Design review of a minibinder against a DUF3805 domain-containing protein

The target is a DUF3805 domain-containing protein from unclassified candidate division Zixibacteria.

Target sequence: MKVDQRIIDRSSWDEINIDNWFKALIPPSWEVDDDDEEVIIFDPDGFGELNISFLEKVNGRSKRDIASEIIAGWADEFGQKIEYEASIIKRSRDILIVTADFISDEPEGEIEYWRIFAVIGNRLALDVNYSCDIEDRSREEEIIEGIVDSIELTEEDDIIEALTRDEEDK

Starting binder: SPPTPEELEAFSELVSAYAALAGLSPEKAERLRRAFANATKRDRRLLMMIVQRRYEDELERQAAQ

This is the structural model for those sequences.
């Protein structure tokens, strides 16, 4: 186990801005494949990929209640594959991040490691999934946690303002 | 890609329901419809999600009275 600070040094990282959705910090050599429905962040010389998409049914309930519902859904969907209880890795006034992981149970195929996150803001949330081969599970762990920790969600009112602005409004 | 006629109709019906419930002015309702019609696929999903949630919140708020 590495004995270092919980927060990796991100001072050299690049800011990415996915318009009307979120900002994040990524290492300088990492790439972004921005599809309209999902964003994939990865190191082309690396091991796994981080896939980010919307959670479409975020109600006006508390972040903790939403997190509990998501965790229950993970337990129902992935069941015996989940190796740990879901845990809270970040909590602030504006954001709550919960995570769990599991291992693929396909013994005849390549065994995959999955680390799943829900990034829950006041009005919006992201479904964030990291996957790699099981033998690589720890290689990018600190970097992935650093990326996910850096996520800032665009506020709902700012999204509406940006999208409804009249271009002919002088 | 542009929205399908089905997408446009679904969003327009949602906006009409929300506007009637929350008292949104016709001008603001039309701005939402236009934004959706001109938006990318991702921004259309964002608008649908946001307006649907605001509509549901308003229903809950009024039911609690």
């Amino acid at each position: 186990m590495k004995v270092d600070q919980r927060i990796i040094d991100r001072s050299s990282w690049d800011e990415i801005n996915i318009d009307n959705w979120f900002k994040a910090l990524i290492p300088p050599s990492w790439e972004v494949d921005d599809d309209d429905e999902e964003v994939i962040i990865f190191d082309p010389d690396g091991f796994g990929e981080l896939n980010i998409s919307f959670l479409e049914k975020v109600n006006g309930r508390s972040k903790r209640d939403i997190a509990s519902e998501i965790i229950a859904g993970w337990a129902d969907e992935f069941g015996q594959k989940i190796e740990y209880e879901a845990s809270i890795i970040k909590r602030s006034r504006d954001i709550l991040i919960v995570t769990a992981d599991f291992i693929s149970d396909e013994p005849e195929g390549e065994i995959e490691y999955w680390r799943i996150f829900a990034v829950i803001g006041n009005r919006l949330a992201l479904d964030v999934n990291y996957s790699c081969d099981i033998e690589d599970r720890s290689r990018e762990e600190e970097i992935i946690e650093g990326i996910v920790d850096s996520i800032e969600l665009t506020e709902e009112d700012d999204i509406i303002e940006a999208l409804t602005r009249d271009e002919e409004d002088k | 890609s542009p929205p399908t006629p089905e997408e446009l109709e679904a969003f327009s019906e949602l906006v009409s329901a929300y506007a009637a419930l929350a008292g949104l002015s016709p001008e603001k309702a039309e701005r939402l419809r236009r934004a959706f019609a001109n938006a990318t696929k991702r921004d259309r999903r964002l608008l649908m999600m946001i307006v649907q949630r605001r509509y549901e919140d308003e229903l809950e708020r009024q039911a609690a009275q």

All structures and outcomes here are computed predictions, not experimental measurements.

The first candidate changes binder Lys41 to Leu and Asp43 to Glu. On the third helix, Lys41 touches target Asp36 and salt-bridges Glu37, while Asp43 hydrogen-bonds to target Asn20 and touches Leu163. The pair is predicted to strengthen binding and becomes the current lead. Leu41 keeps only Asp36 and Glu43 repeats the old contacts, so the gain is unexplained.

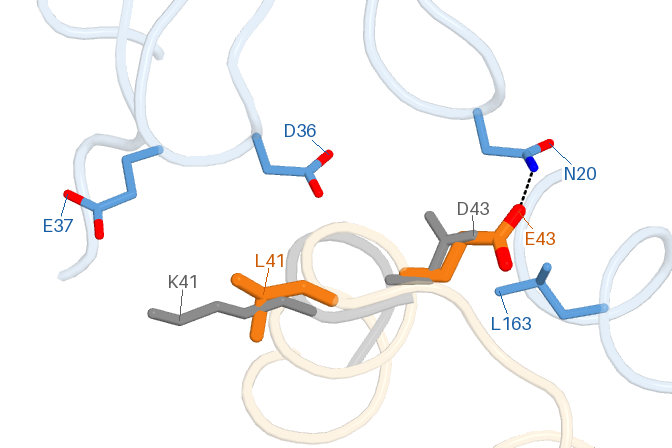
Lys41 to Leu and Asp43 to Glu near target Asn20, Asp36, Glu37 and Leu163, with old side chains gray, new ones orange and target residues blue. Here and below, any dashes link polar atoms that lie close in one sampled model; a bond that most other predictions lack is treated as absent in the text.

Next come Ile50 to Pro and Arg53 to Gln, on the same helix. Ile50 rests against target Glu156, Ile159 and Ile160; Arg53 touches target Arg123 and salt-bridges Glu156. This variant is predicted to bind far less tightly than the current lead. No reliable placement emerges, plausibly because proline disrupts the helix.

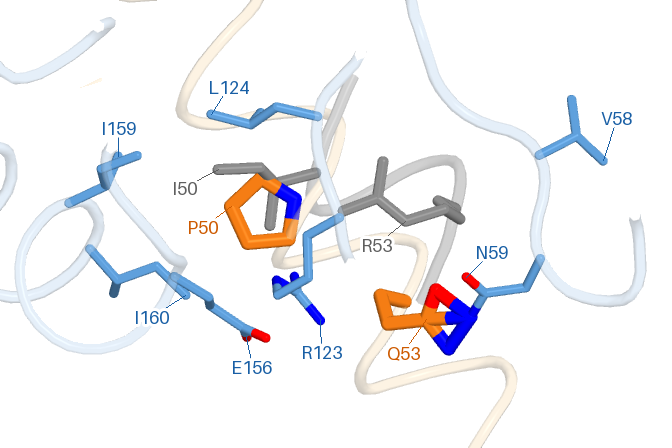
Ile50 to Pro and Arg53 to Gln near target Arg123, Glu156, Ile159 and Ile160.

Arg42 to Phe and Leu47 to Phe replace an arginine that touches target Ile18 and Trp21 and pairs with Asp34, and a leucine against target Leu163. Modelled binding is much weaker, and the binder's position is uncertain. Lost charge pairing or crowding by the rings could be responsible.

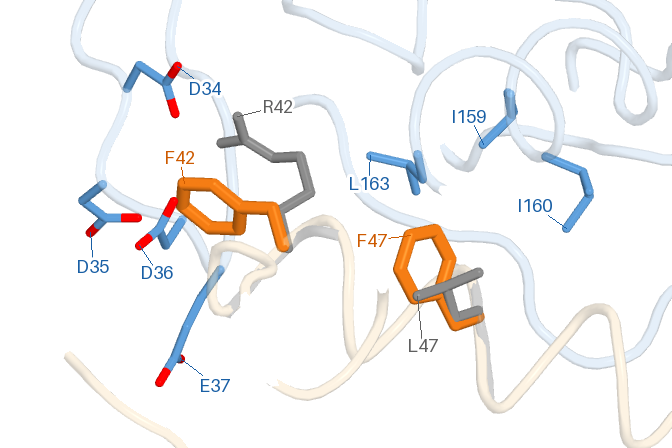
Arg42 to Phe and Leu47 to Phe, overlaid on the earlier pose, near target Asp34 and Leu163.

Arg45 to Asn and Ile50 to His alter the residues against target Phe54 and the Ile159/Ile160 patch, respectively. The computed effect is a large loss of affinity, without a dependable pose. Polar histidine probably suits that hydrophobic patch poorly.

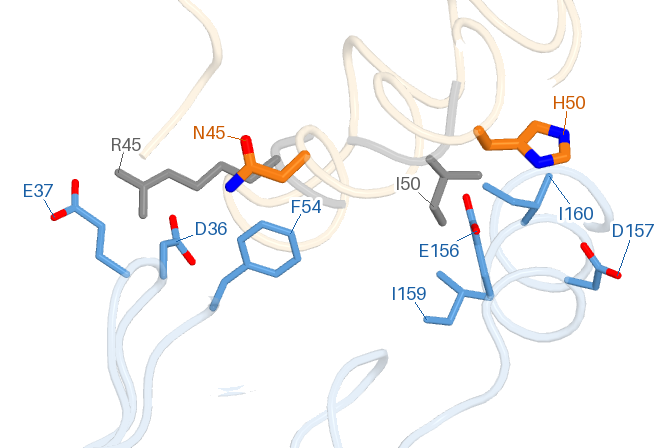
Arg45 to Asn and Ile50 to His near target Phe54, Ile159 and Ile160.

Glu43 to Asp and Ile50 to Ala shorten the side chains that meet target Asn20 and Leu163, and Glu156, Ile159 and Ile160, respectively. The mutations are predicted to weaken binding greatly. Asp43 loses the hydrogen bond and Ala50 reaches only Ile160, suggesting that alanine leaves the patch underfilled.

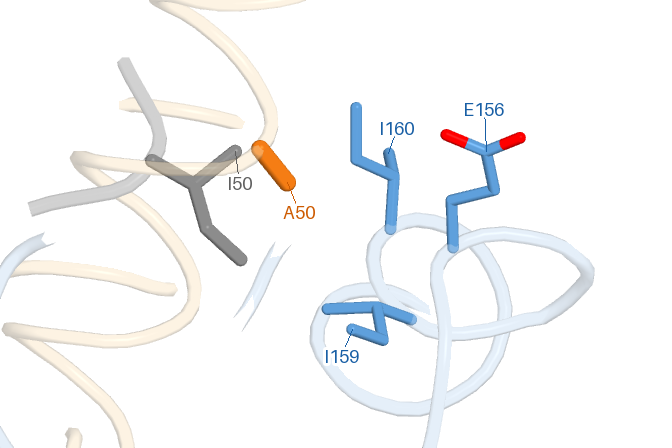
Ile50 to Ala near target Glu156, Ile159 and Ile160.

Another candidate carries Leu32 to Glu and Arg54 to Tyr. Leu32, on the second helix, grazes target Ile160 and Thr164; Arg54 salt-bridges target Glu156 and Asp157. It is expected to bind far less tightly, and the model cannot place it with confidence. Both mutations make the binder more negative beside an acidic helix, a likely penalty.

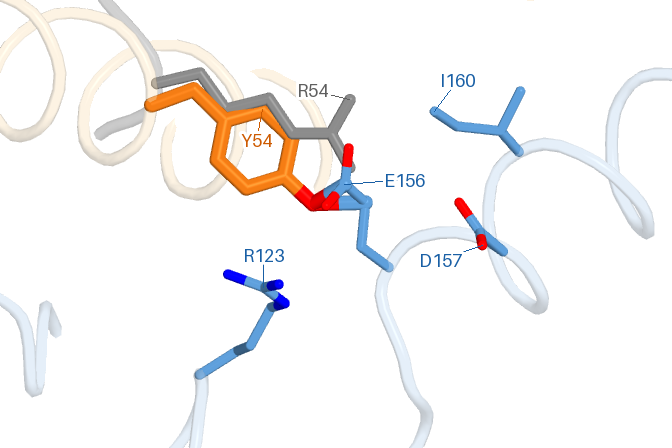
Arg54 to Tyr near target Glu156 and Asp157.

Glu13 to Arg and Arg53 to His follow. Glu13, on the first helix, has no lasting target contact; Arg53 pairs with target Glu156 and bonds to the backbone of Arg123, close to its positive charge. Predicted binding is much stronger, and this becomes the current lead. His53 hydrogen-bonds to Glu156 and, through its backbone, Asn59, while still touching Arg123. Arg13 makes no steady contact. Relief of repulsion from Arg123 may help, as may added positive charge at position 13; neither mutation is tested alone.

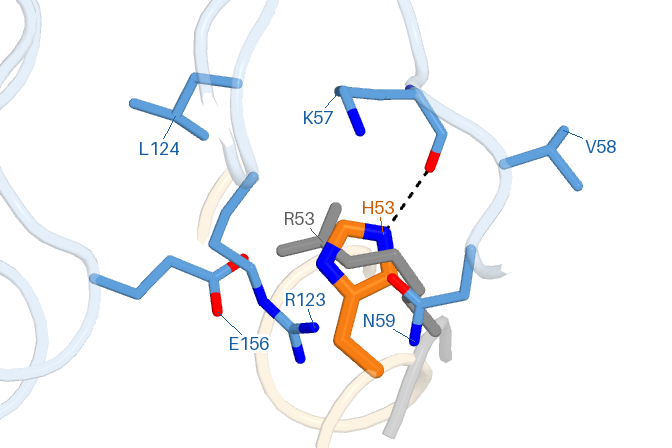
Arg53 to His near target Asn59, Arg123 and Glu156.

Glu43 to Ser and His53 to Glu replace the residue now touching only target Leu163 and the one spanning target Asn59, Arg123 and Glu156. Computed affinity falls sharply. The binder shifts: Ser43 bonds to target Asp19 and Trp21, and Glu53 keeps Asn59 but lies near target Glu56. That meeting of like charges probably hurts.

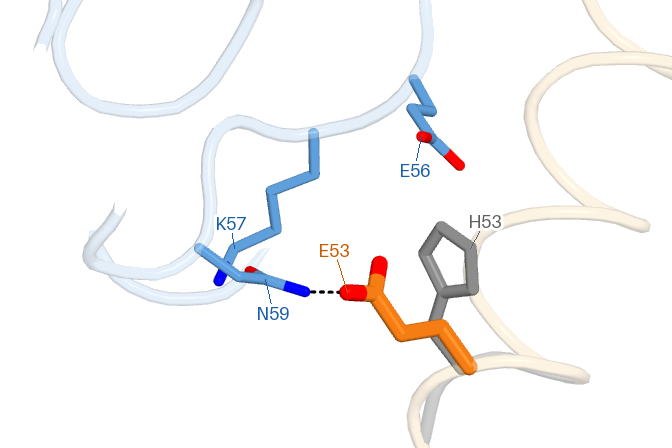
His53 to Glu near target Glu56, Lys57 and Asn59, with the old binder overlaid on the new pose.

Binder Arg42 to Val and Glu56 to His are paired next. Arg42 touches target Trp21, salt-bridges Asp34 and bonds through its backbone to Asp36; Glu56 hydrogen-bonds to target Asn59. The pair is predicted to weaken binding. Val42 touches Trp21, Glu37 and Phe54, while His56 has no steady partner. The new packing apparently cannot repay the lost polar bonds.

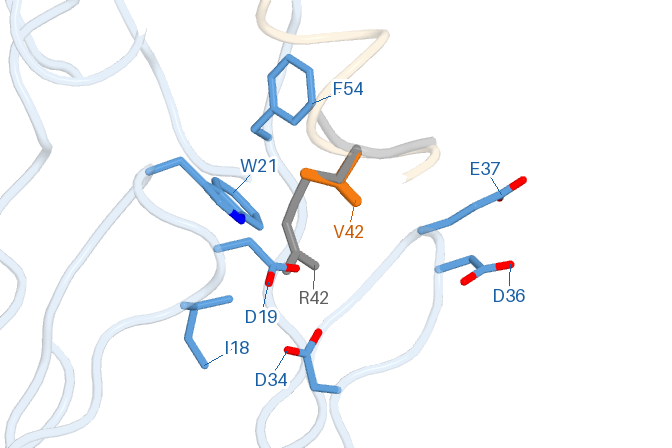
Arg42 to Val near target Trp21, Asp34, Glu37 and Phe54.

Arg45 to Asn and Ile50 to Thr revisit the contacts with target Phe54 and the Ile159/Ile160 patch. This variant is modelled to bind far less tightly, with no trustworthy pose. Threonine is branched like isoleucine but smaller and polar, so it likely covers the patch poorly, though Asn45 may share the blame.

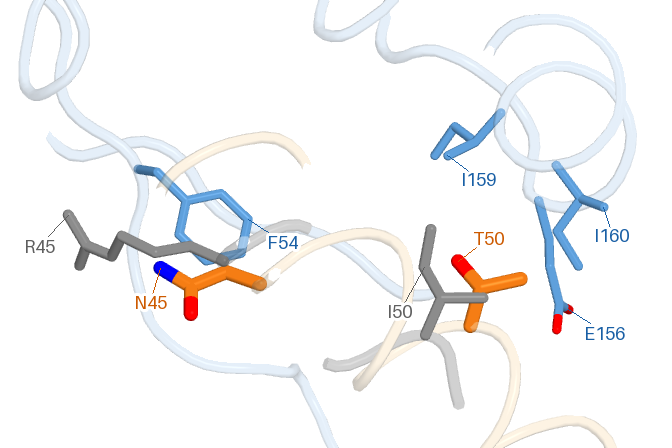
Arg45 to Asn and Ile50 to Thr near target Phe54, Ile159 and Ile160.

Arg31 to Tyr, on the second helix, comes with Asp57 to Met, on the third. Arg31 salt-bridges target Glu168; Asp57 salt-bridges target Arg123 and hydrogen-bonds to Asn59. Expected binding is much weaker, and the placement is unresolved. Neither replacement is charged, so lost electrostatic pairing is a plausible cause.

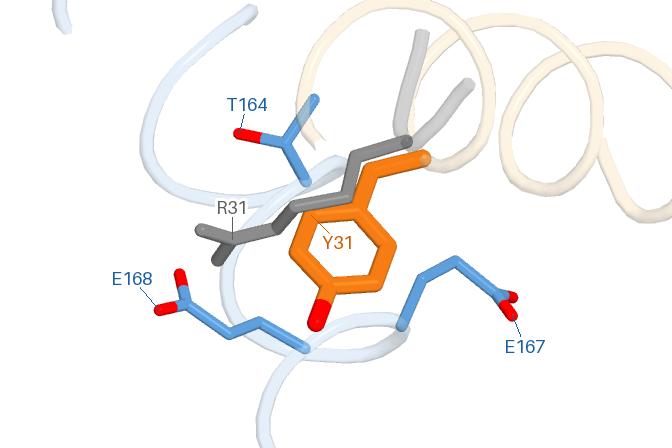
Arg31 to Tyr near target Thr164, Glu167 and Glu168.

Binder Arg34 to Glu and Glu56 to Arg reverse the charges of residues touching target Glu167 and Asn59, respectively. The change is predicted to be roughly affinity-neutral, and the current lead stays. Glu34 loses its contact, while Arg56 bonds to the backbone of Asn59. Both positions may be tolerant, or the effects may cancel.

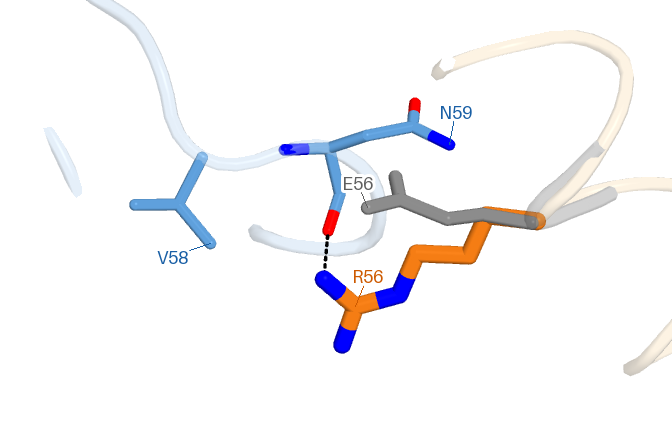
Binder Glu56 to Arg near target Val58 and Asn59.

Ala35 to Asn and Arg42 to Gly alter a second-helix residue against target Thr164 and the partner of target Trp21 and Asp34. They are predicted to weaken binding severely, leaving no credible pose. Glycine removes the salt bridge and may loosen the helix, while asparagine may crowd Thr164.

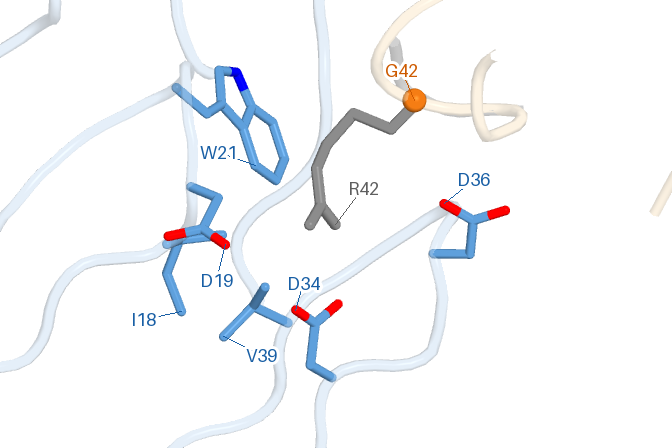
Arg42 to Gly, overlaid on the earlier pose, near target Trp21, Asp34 and Asp36.

Leu41 to Ile and Glu43 to Ser change the residues against target Asp36 and Glu37, and against Leu163, respectively. This candidate is computed to bind less tightly. Both keep the same partners, so contacts offer no explanation, although both new residues generally favor helices less.

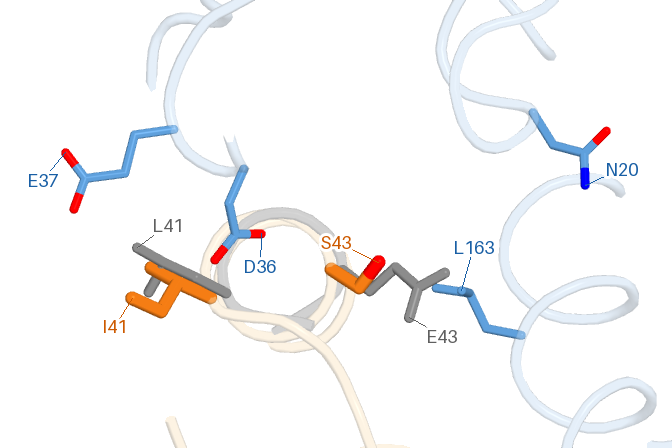
Leu41 to Ile and Glu43 to Ser near target Asp36, Glu37 and Leu163.

Arg42 to Ile and Asp57 to Tyr replace the salt-bridge partners of target Asp34 and Arg123. Modelled binding is far weaker. Ile42 packs broadly against target Trp21, Asp36, Glu37, Glu38 and Phe54, while Tyr57 has no lasting contact. Again, extra packing seems a poor substitute for charge pairing.

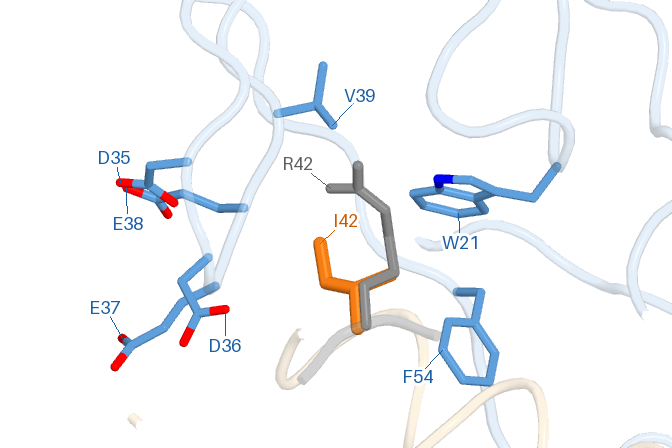
Arg42 to Ile near target Trp21, Asp36, Glu37, Glu38 and Phe54.

Leu32 to His and Leu47 to Gly replace the leucines against target Ile160 and Leu163. The predicted result is a large drop in affinity, with the binder's position in doubt. Hydrophobic cover of the target helix is probably lost, and the binder's own fold may suffer.

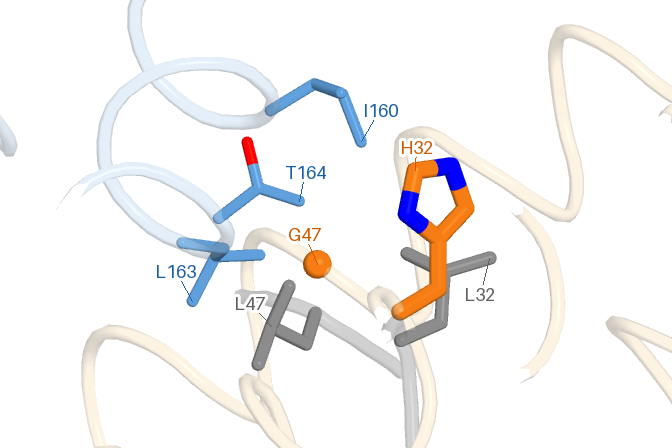
Leu32 to His and Leu47 to Gly near target Ile160, Leu163 and Thr164.

Arg31 to Glu and Glu43 to Asp change the partners of target Glu168 and Leu163. The mutations are expected to weaken binding. Asp43 still touches Leu163, but Glu31 only brushes target Thr164, which suggests that the lost salt bridge contributes.

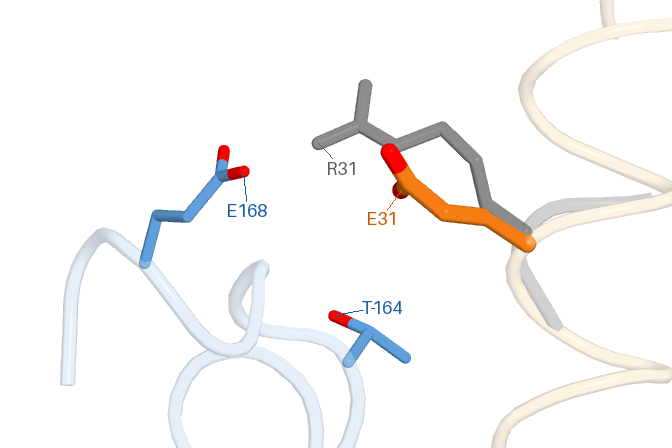
Arg31 to Glu near target Thr164 and Glu168.

The best design overall carries Glu13 to Arg, Lys41 to Leu, Asp43 to Glu and Arg53 to His. It is predicted to bind far more strongly than the starting binder, with a confidently modelled interface.

Final binder: SPPTPEELEAFSRLVSAYAALAGLSPEKAERLRRAFANATLRERRLLMMIVQHRYEDELERQAAQ

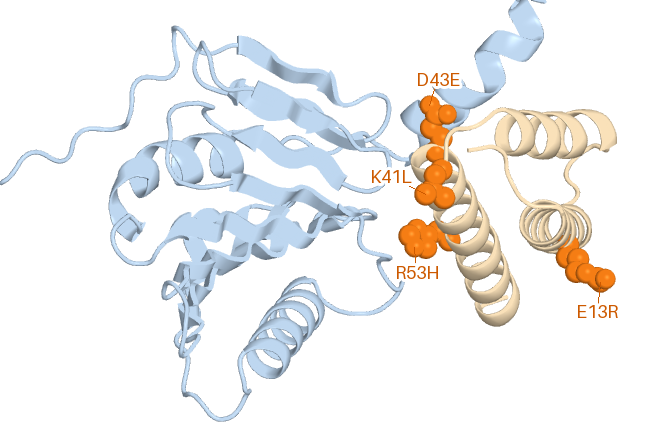
The final complex, with the target pale blue, the binder pale orange and side chains that differ from the start as orange spheres.

Because mutations come in pairs, preferences at single positions are inferences. The predictions favor a hydrophobic center on the binder: Ile50 against target Ile159 and Ile160, Leu47 against Leu163 and Leu32 against Ile160. Binder Leu46 and Met49, never varied, cover target Trp21, Phe54 and Leu124, and a small Ala35 meets Thr164.

Around that center, they favor matched charges: binder Arg42 with target Asp34, Arg31 with Glu168, Arg54 with Asp157, and Asp57 with Arg123. Histidine appears to suit position 53, between target Asn59, Arg123 and Glu156. Binder Arg13, Leu41, Glu43 and Arg45 are worth retaining, though their separate roles are unclear, while positions 34 and 56 may have some freedom. The predictions argue against small or polar residues at position 50, glycine or proline in the contact helix, acids at positions 31, 32 and 53, and trading salt bridges for hydrophobic bulk.